# Side-chain substitutions in a nanobody directed at an Avd-like protein

The site on this Avd-like protein posed a problem of mixed chemistry. Its largely helical surface placed aromatic and aliphatic side chains beside acidic and amide groups, so a binder had to cover greasy patches without leaving buried polar atoms unpaired. All structures and outcomes here were computed, and none was confirmed by experiment.

Target sequence: MALAKDLQIYKDTFELVDKLTAMKVGFPRMYRYDLGEKMTSVALELFEYIQLANMYADNRHQYMMGFRVKFELLKTILRLCFKRKLFSEKQAADICRLTTIIGRQATAWGNSKKG

Starting nanobody (VHH): QVQLVESGGGLVQPGGSLRLSCAASGSLFRYSLMGWYRQAPGKQRELVAHITYGGITYYADSVKGRFTISRDNAKNTVYLQMNSLKPEDTAVYYCNEKLLLFARLLGLSDDDENSWGQGTQVTVSS

In silico complex, binder last:
């Protein structure tokens, strides 16, 4: 399927950030200020890369490389959260579904104007 | 109501340096792309640099390697360090705030909104 031109990566990243922000509220207090705050801070930075990649098409590849670096950091943080049992099984499944979709979108979008 | 106050402009010899400051108030600074534009007499306003809250930058080709944009989020202030100045850098420099797309997704704005400072003159005279 061709990558949608309507900023689908924006919409899916927004859904992920919205869910993570809500789920962080349920974290035990001792995890909110370190792991929880880092999780949401890194997730919000993803929007900054998407915005610049959309604004500066000639630099899209570079900004989407930056996106992927931050996205890998976010996934590492999420794995730590999974190991600490900070997500339910249903929450973890939702997170994994979204991160899989976003990862594919980021790769496709980063390469889309090389022709 | 957003207010942007620039300072640091002036007269400098070619090869010299200046540092511009822009203090922002009343803004959604967390959700904004801050930037510097410049306008020389008889020319259109052009982008110089942008910086996000997280520190991600963009530079116009004409200033790459000479100018550095930075921000101090605790002070809601954005800086432009201008080195190796050339006569063609002579212009009025404007601070700009643009809300990021996710501010629109959060319902904080319906449109692309830009706020501008009053400008500060930079003159590089030979």

Residues are numbered sequentially along each chain, without an antibody numbering scheme, and belong to the binder unless assigned to the target. A script chose the substitutions. Each mutant was built from and compared with the working design, the highest-ranked sequence up to that point.

## CDR2 and the surface around target E48

The first mutant was G55D+I56F+L101I. In CDR2, G55 grazed target E48, while I56 lay against target E48, Y49, L52 and Y63. In CDR3, L101 touched target Y10 and hydrogen-bonded through its backbone to target Q51. The mutant ranked lower, with no reliable binding pose, and was dropped. An aspartate near target E48 might have been repelled, though any of the three changes could have been responsible.

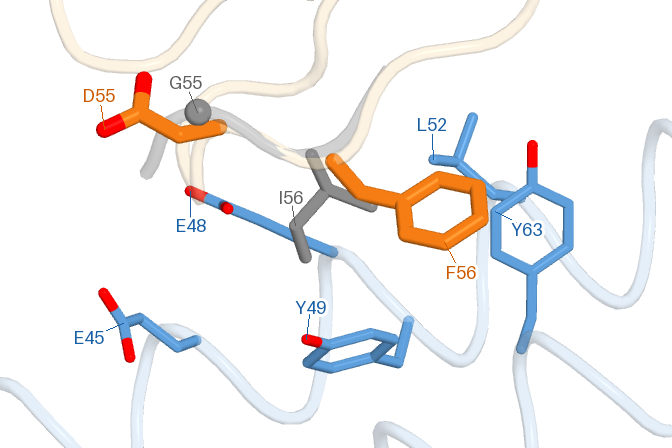
I56F and G55D, overlaid on the earlier pose near target E48, Y49, L52 and Y63, with old side chains gray, new ones orange and target residues blue. These views use one predicted model apiece and draw its polar contacts as dashes; the description keeps to bonds found in a majority of the models.

G55Y+I56M+L101Q replaced the same residues, again involving the CDR2 contacts around target E48 and the CDR3 contacts with target Y10 and Q51. It underperformed badly in silico and could not be placed with confidence. Tyrosine may have crowded the space left by glycine, or glutamine may have been too polar for its aromatic neighbor.

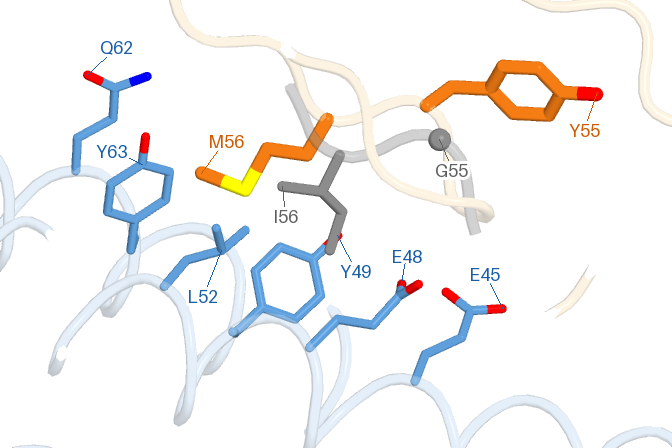
I56M and G55Y beside target E48, Y49, L52 and Y63.

L33W+I56D+L99S touched all three loops. L33 in CDR1 rested on target L52 and M55, I56 covered the patch around target Y49 and L52, and L99 in CDR3 brushed target Q51. Computed binding went down sharply, leaving the pose uncertain. One plausible cause was the aspartate, which brought a negative charge to a mostly nonpolar patch beside target E48.

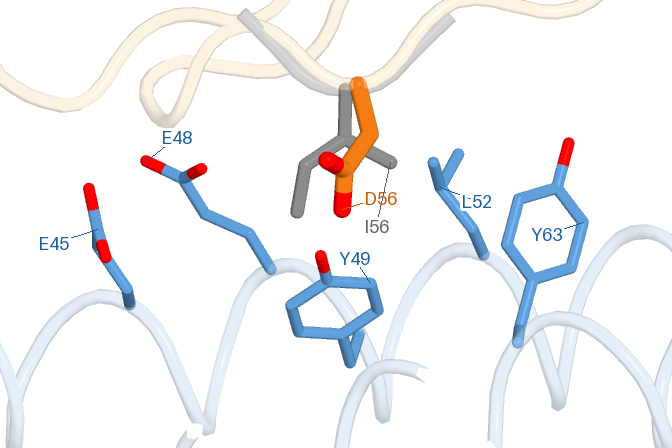
I56D, overlaid on the earlier pose, with target E48, Y49, L52 and Y63.

The single substitution T52Y replaced a CDR2 threonine that hydrogen-bonded to target E48 and fitted against both that residue and target L52. The calculation strongly disfavored it and found no dependable pose. Tyrosine also has a hydroxyl, but carries it at the far end of a ring, so it probably could neither reproduce the bond nor fit the space. The starting sequence remained the working design.

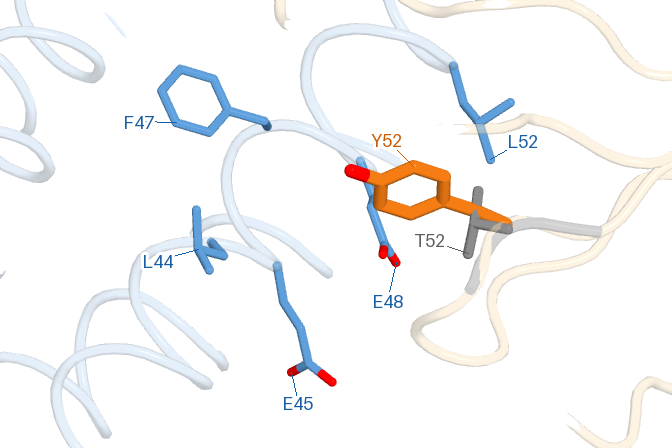
T52Y, overlaid on the earlier pose, near target L44, E48 and L52.

## The loops along target F14, L44 and Q51

L105I exchanged a CDR3 leucine lying against target F14 for its isomer. The mutant ranked far lower, had no trustworthy pose and was discarded. Isoleucine branches closer to the backbone and might have disturbed the loop in this sequence context, but the contacts offered no explanation.

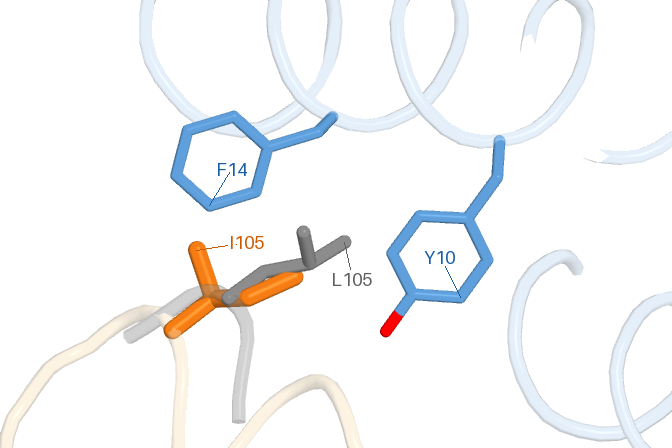
L105I beside target Y10 and F14.

G54S+L99P+L105I combined that substitution with two others. G54 in CDR2 had bonded to target E48 through its backbone, L99 had only skimmed target Q51, and L105 had met target F14. This mutant outperformed the starting sequence in silico and became the working design. S54 hydrogen-bonded to target E48 and touched target E45, I105 reached target Y10 as well as F14, and P99 made no lasting contact.

Since L105I alone had ranked far lower, the recovery depended on G54S, L99P or both. A serine hydroxyl is a good partner for a carboxylate, and proline may have restrained CDR3 in a shape that accommodated isoleucine.

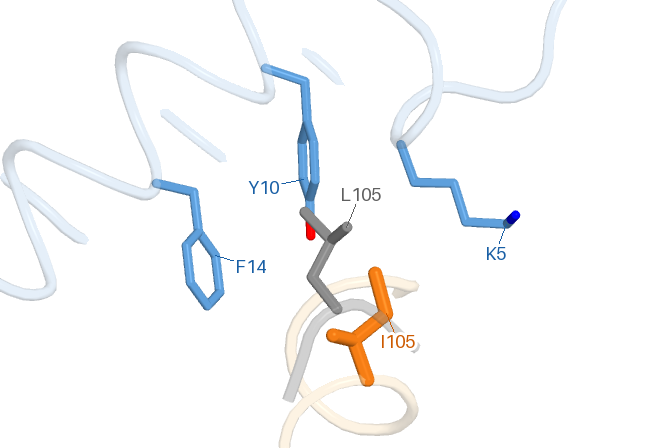
L105I in the triple mutant, with target K5, Y10 and F14.

Y31F removed the hydroxyl from a CDR1 tyrosine in marginal contact with target L44. Computed binding was essentially unchanged, and Y31 was kept. F31 had no persistent target contact, suggesting that the hydroxyl mattered little at this edge of the interface.

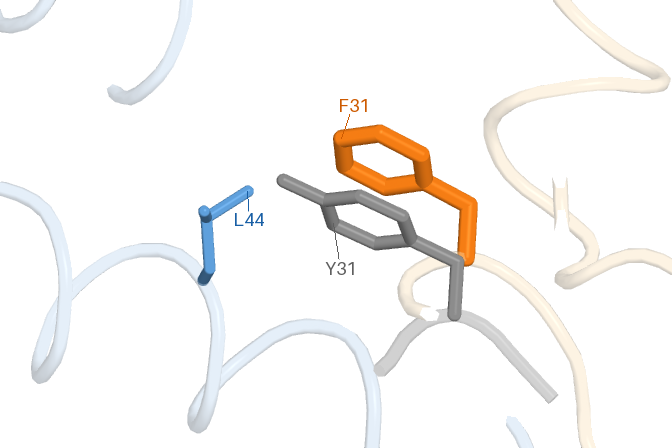
Y31F near target L44.

## The CDR2 and CDR3 aromatics and their neighbors

In Y53H+Y58W+L100I, the replaced CDR2 residues were Y53, which lightly touched target E48, and Y58, which leaned on target Y56. L100 in CDR3 sat against target Q51. The mutant was heavily disfavored by the calculation. H53 formed a backbone hydrogen bond to target E48, and W58 and I100 kept their predecessors' partners. Elsewhere, however, L33 lost target L52 and L106 lost target F14. The new side chains may have unsettled the wider fit, although these lost contacts alone were weak evidence for a cause.

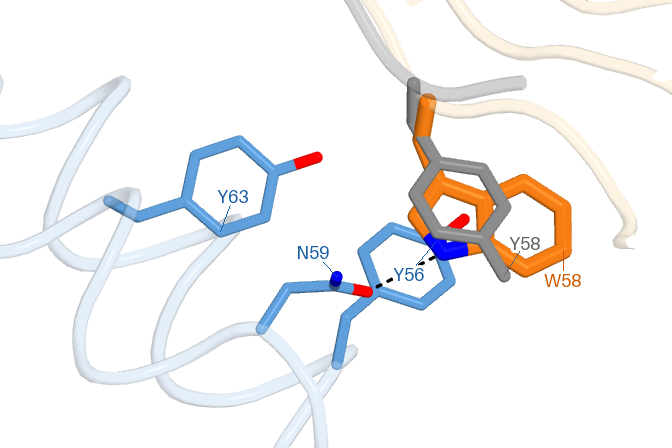
Y58W with target Y56, N59 and Y63.

L33Y+Y53K+F102W altered L33, which contacted target L52 and M55, and Y53, at the fringe of target E48. It also replaced F102, a CDR3 ring nestled among target F14, L44 and F47. The mutant ranked far below the working design, with no credible pose. Larger rings at 33 and 102 may have overfilled their nonpolar sites, but their effects could not be separated from that of the lysine.

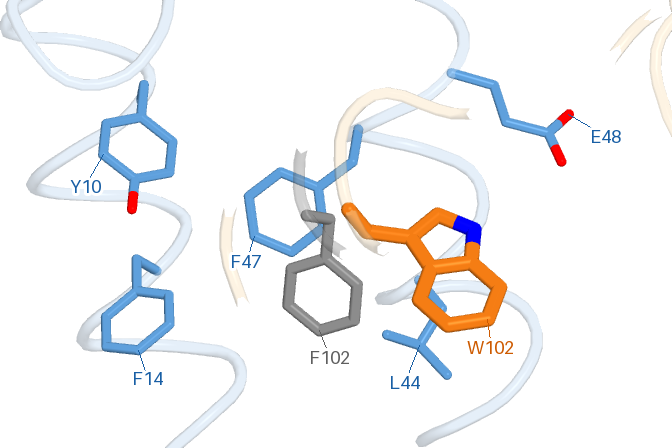
F102W among target F14, L44 and F47.

Y58R+L100D+F102I replaced the residues resting on target Y56, on target Q51 and on the target F14, L44 and F47 cluster, respectively. Computed binding went down, and the working design stayed as it was. R58 still met target Y56 and added a hydrogen bond to target N59, but D100 only grazed target Q51, and I102 scarcely reached target L44 and F47. In addition, L33 lost target L52, framework L47 lost target Y56, and I56 lost target Y63. The added bond apparently did not make up for the looser packing.

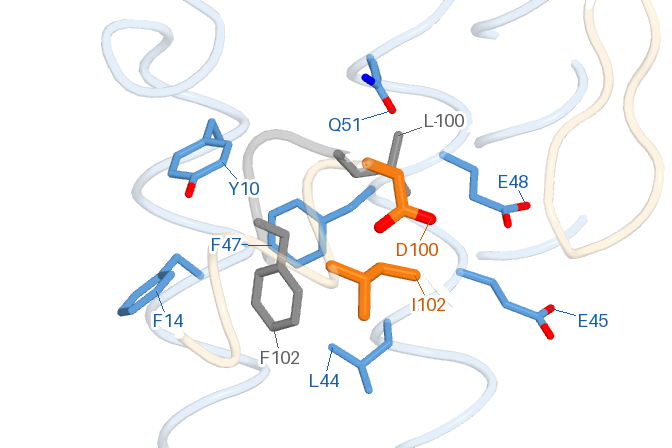
F102I and L100D near target F14, L44, F47 and Q51.

## CDR3 and the surface between target A4 and N54

L100S+L101Y+S109V was confined to CDR3. In the working design, L100 contacted target Q51, L101 lay against target A4 and K5 with its backbone bonded to target Q51, and S109 had no regular partner. The calculation favored this mutant, and all three substitutions were carried forward.

Y101 spread across target A4, Y10, F47, I50 and Q51, retained the backbone bond and added a hydrogen bond to target N54. S100 only brushed target Q51, and V109 made no sustained contact. Y31 gained target L44, F102 gained target A43 and I105 gained target F47, while L33 lost target L52 and L106 lost target F14. Tyrosine, with a broad ring and a polar tip, appeared well matched to this mixed surface, though the gain could be credited only to the combination.

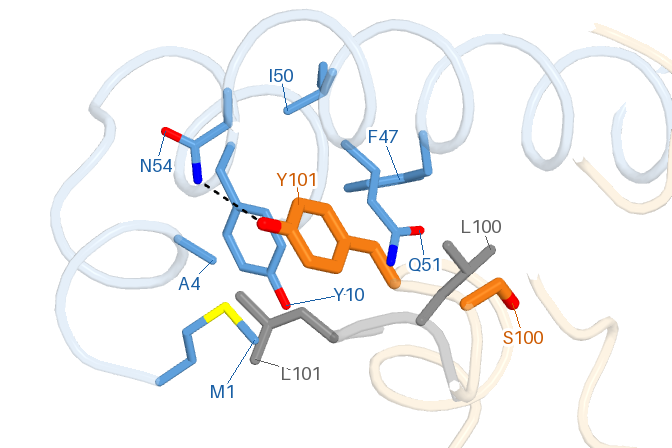
L101Y and L100S with target A4, Y10, F47, I50, Q51 and N54.

Y53T+Y101T+D112G replaced Y53, whose backbone now bonded to target E48, and Y101, with its contacts from target A4 to N54. D112 in CDR3 had no stable target contact. The mutant underperformed by a wide margin in silico, and its placement was unresolved. Threonine was probably too short to span the surface under Y101, although the other changes may have contributed.

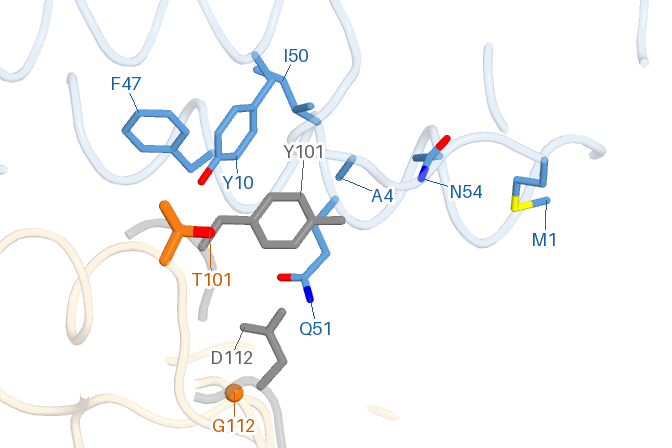
Y101T and D112G, shown with target Y10, F47, I50 and N54.

I105V shortened by one carbon the side chain that met target Y10, F14 and F47. It ranked higher and became the working design. V105 touched the same aromatic residues, so the contacts did not explain the gain. With the changes already made around it, a smaller side chain may have settled more easily against the rings.

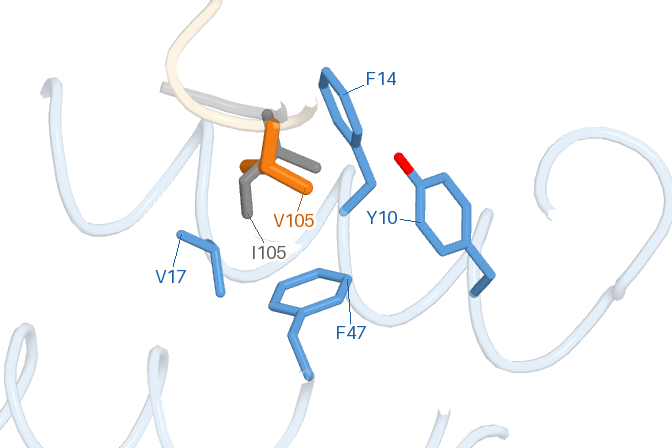
I105V against target Y10, F14, V17 and F47.

Y53V+S100N+Y101S followed. Y53 now rested on target L44 as well as bonding to target E48, S100 was in slight contact with target Q51, and Y101 held its position by target Y10, F47, I50 and N54. Computed binding fell steeply, and no convincing pose emerged. Removing both tyrosine rings probably left nonpolar target surface uncovered.

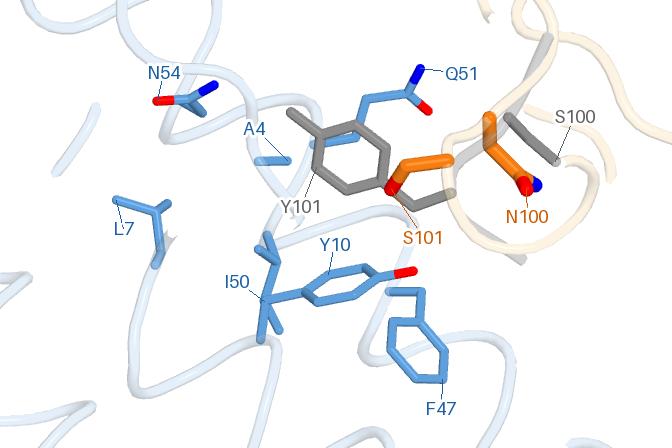
Y101S and S100N near target Y10, F47, I50, Q51 and N54.

Y101E changed only the tyrosine that covered target A4, Y10, F47, I50 and Q51 and bonded to target Q51 and N54. It ranked much lower. E101 still touched target A4, Y10 and Q51 and hydrogen-bonded to target Y10, but it lost target F47 and I50, along with the earlier hydrogen bonds. A carboxylate was probably a poor replacement for a ring on this partly nonpolar surface.

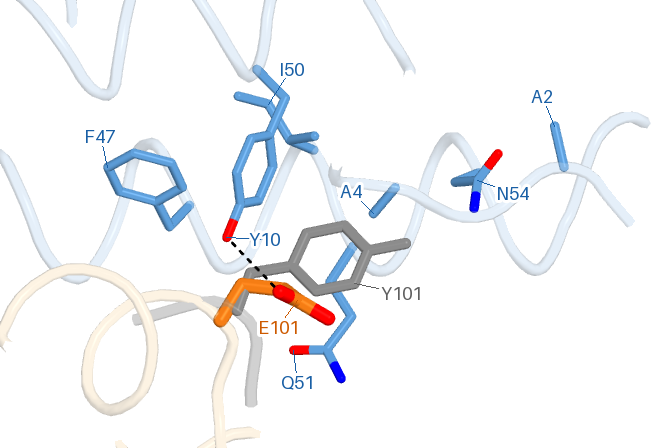
Y101E with target A4, Y10, F47, I50, Q51 and N54.

Y101R put a positive charge in place of the same ring and its contacts between target A4 and N54. It too was strongly disfavored by the calculation. R101 formed a salt bridge with target D6 and bonded to target N54, but the tyrosine's packing was gone and the binder shifted. L33 gained target L52 and S54 gained target E45, whereas Y58 left target N59 and the backbone bonds from Y53 to target E48 and from P99 to target Q51 were lost. With both charges disfavored, nonpolar coverage seemed to matter more here than new polar bonds. Y101 was retained.

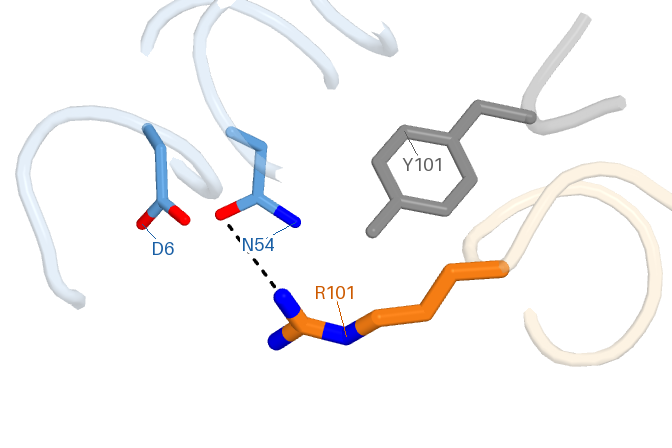
Y101R with target D6 and N54, the old binder overlaid on the new pose.

## The CDR2 flank at target Y63 and the center of CDR3

T57L replaced a CDR2 residue whose backbone hydrogen-bonded to target Y63. The mutant ranked about level with the working design and was not adopted. L57 kept the bond, as might be expected for an interaction that did not use the side chain.

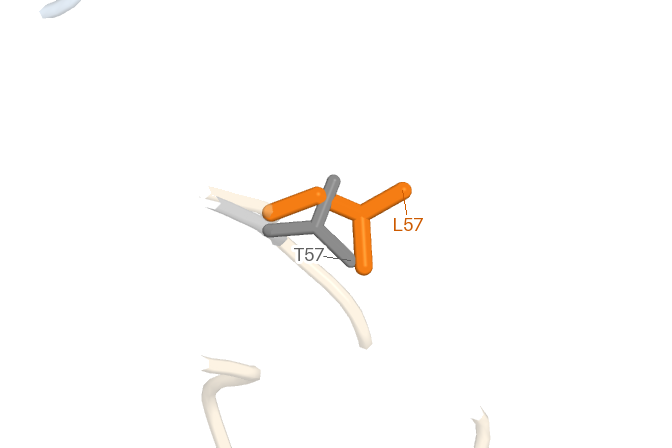
T57L, with no target residue close enough to be drawn.

In S54K+Y58T+Y101W, the outgoing S54 bonded to target E48 through both backbone and side chain. Y58 lay against target Y56, N59 and Y63, and Y101 occupied the surface from target A4 to N54. The mutant greatly underperformed in silico and gave no reliable pose. Lysine lacked the short hydroxyl-bearing side chain, threonine offered less surface than a ring, and tryptophan may have been too wide, but no single cause was isolated.

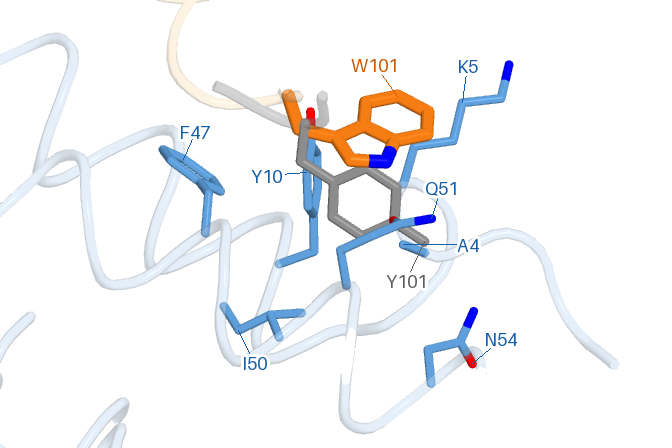
Y101W near target A4, Y10, F47, I50 and N54.

## The assembled interface

The best design overall came from the I105V mutant and carried G54S+L99P+L100S+L101Y+L105V+S109V relative to the start. It ranked far higher than the starting nanobody, and its interface was predicted with confidence.

Final sequence: QVQLVESGGGLVQPGGSLRLSCAASGSLFRYSLMGWYRQAPGKQRELVAHITYSGITYYADSVKGRFTISRDNAKNTVYLQMNSLKPEDTAVYYCNEKPSYFARVLGLVDDDENSWGQGTQVTVSS

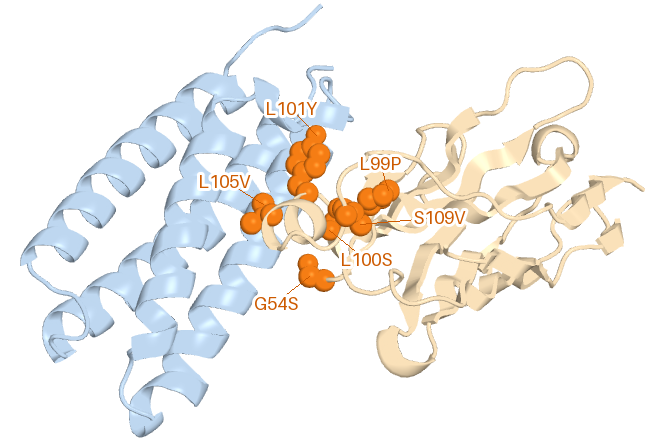
The whole final complex, with the target pale blue, the binder pale orange and side chains that differ from the start as orange spheres.

In CDR3, the predictions favored nonpolar side chains sized to the target's aromatic surface. Tyrosine at 101 covered target Y10, F47 and I50 while bonding to target N54, and its case had direct support from single substitutions. Phenylalanine at 102 met target A43, L44 and F47. A compact valine at 105 suited target Y10, F14 and F47, although the preference at that position depended on the surrounding sequence. The backbones of P99 and Y101 held target Q51.

In CDR2, the predictions favored small hydroxyl-bearing residues, T52 and S54, around target E48. Beside them, the favored design kept Y53 on target L44, I56 on target Y49, L52 and Y63, and H50 and Y58 at target Y56, with L33 and K98 against target M55. Positions 31 and 57 each tolerated the one change tried.

The predictions argued most clearly against a large ring at 52 and either charge at 101. Changes at 33, 53, 55, 56, 58 and 102 appeared only in lower-ranked combinations, so caution at those positions was less firmly grounded. Overall, the calculations favored preserving close nonpolar packing and disfavored trading it for an extra hydrogen bond or salt bridge.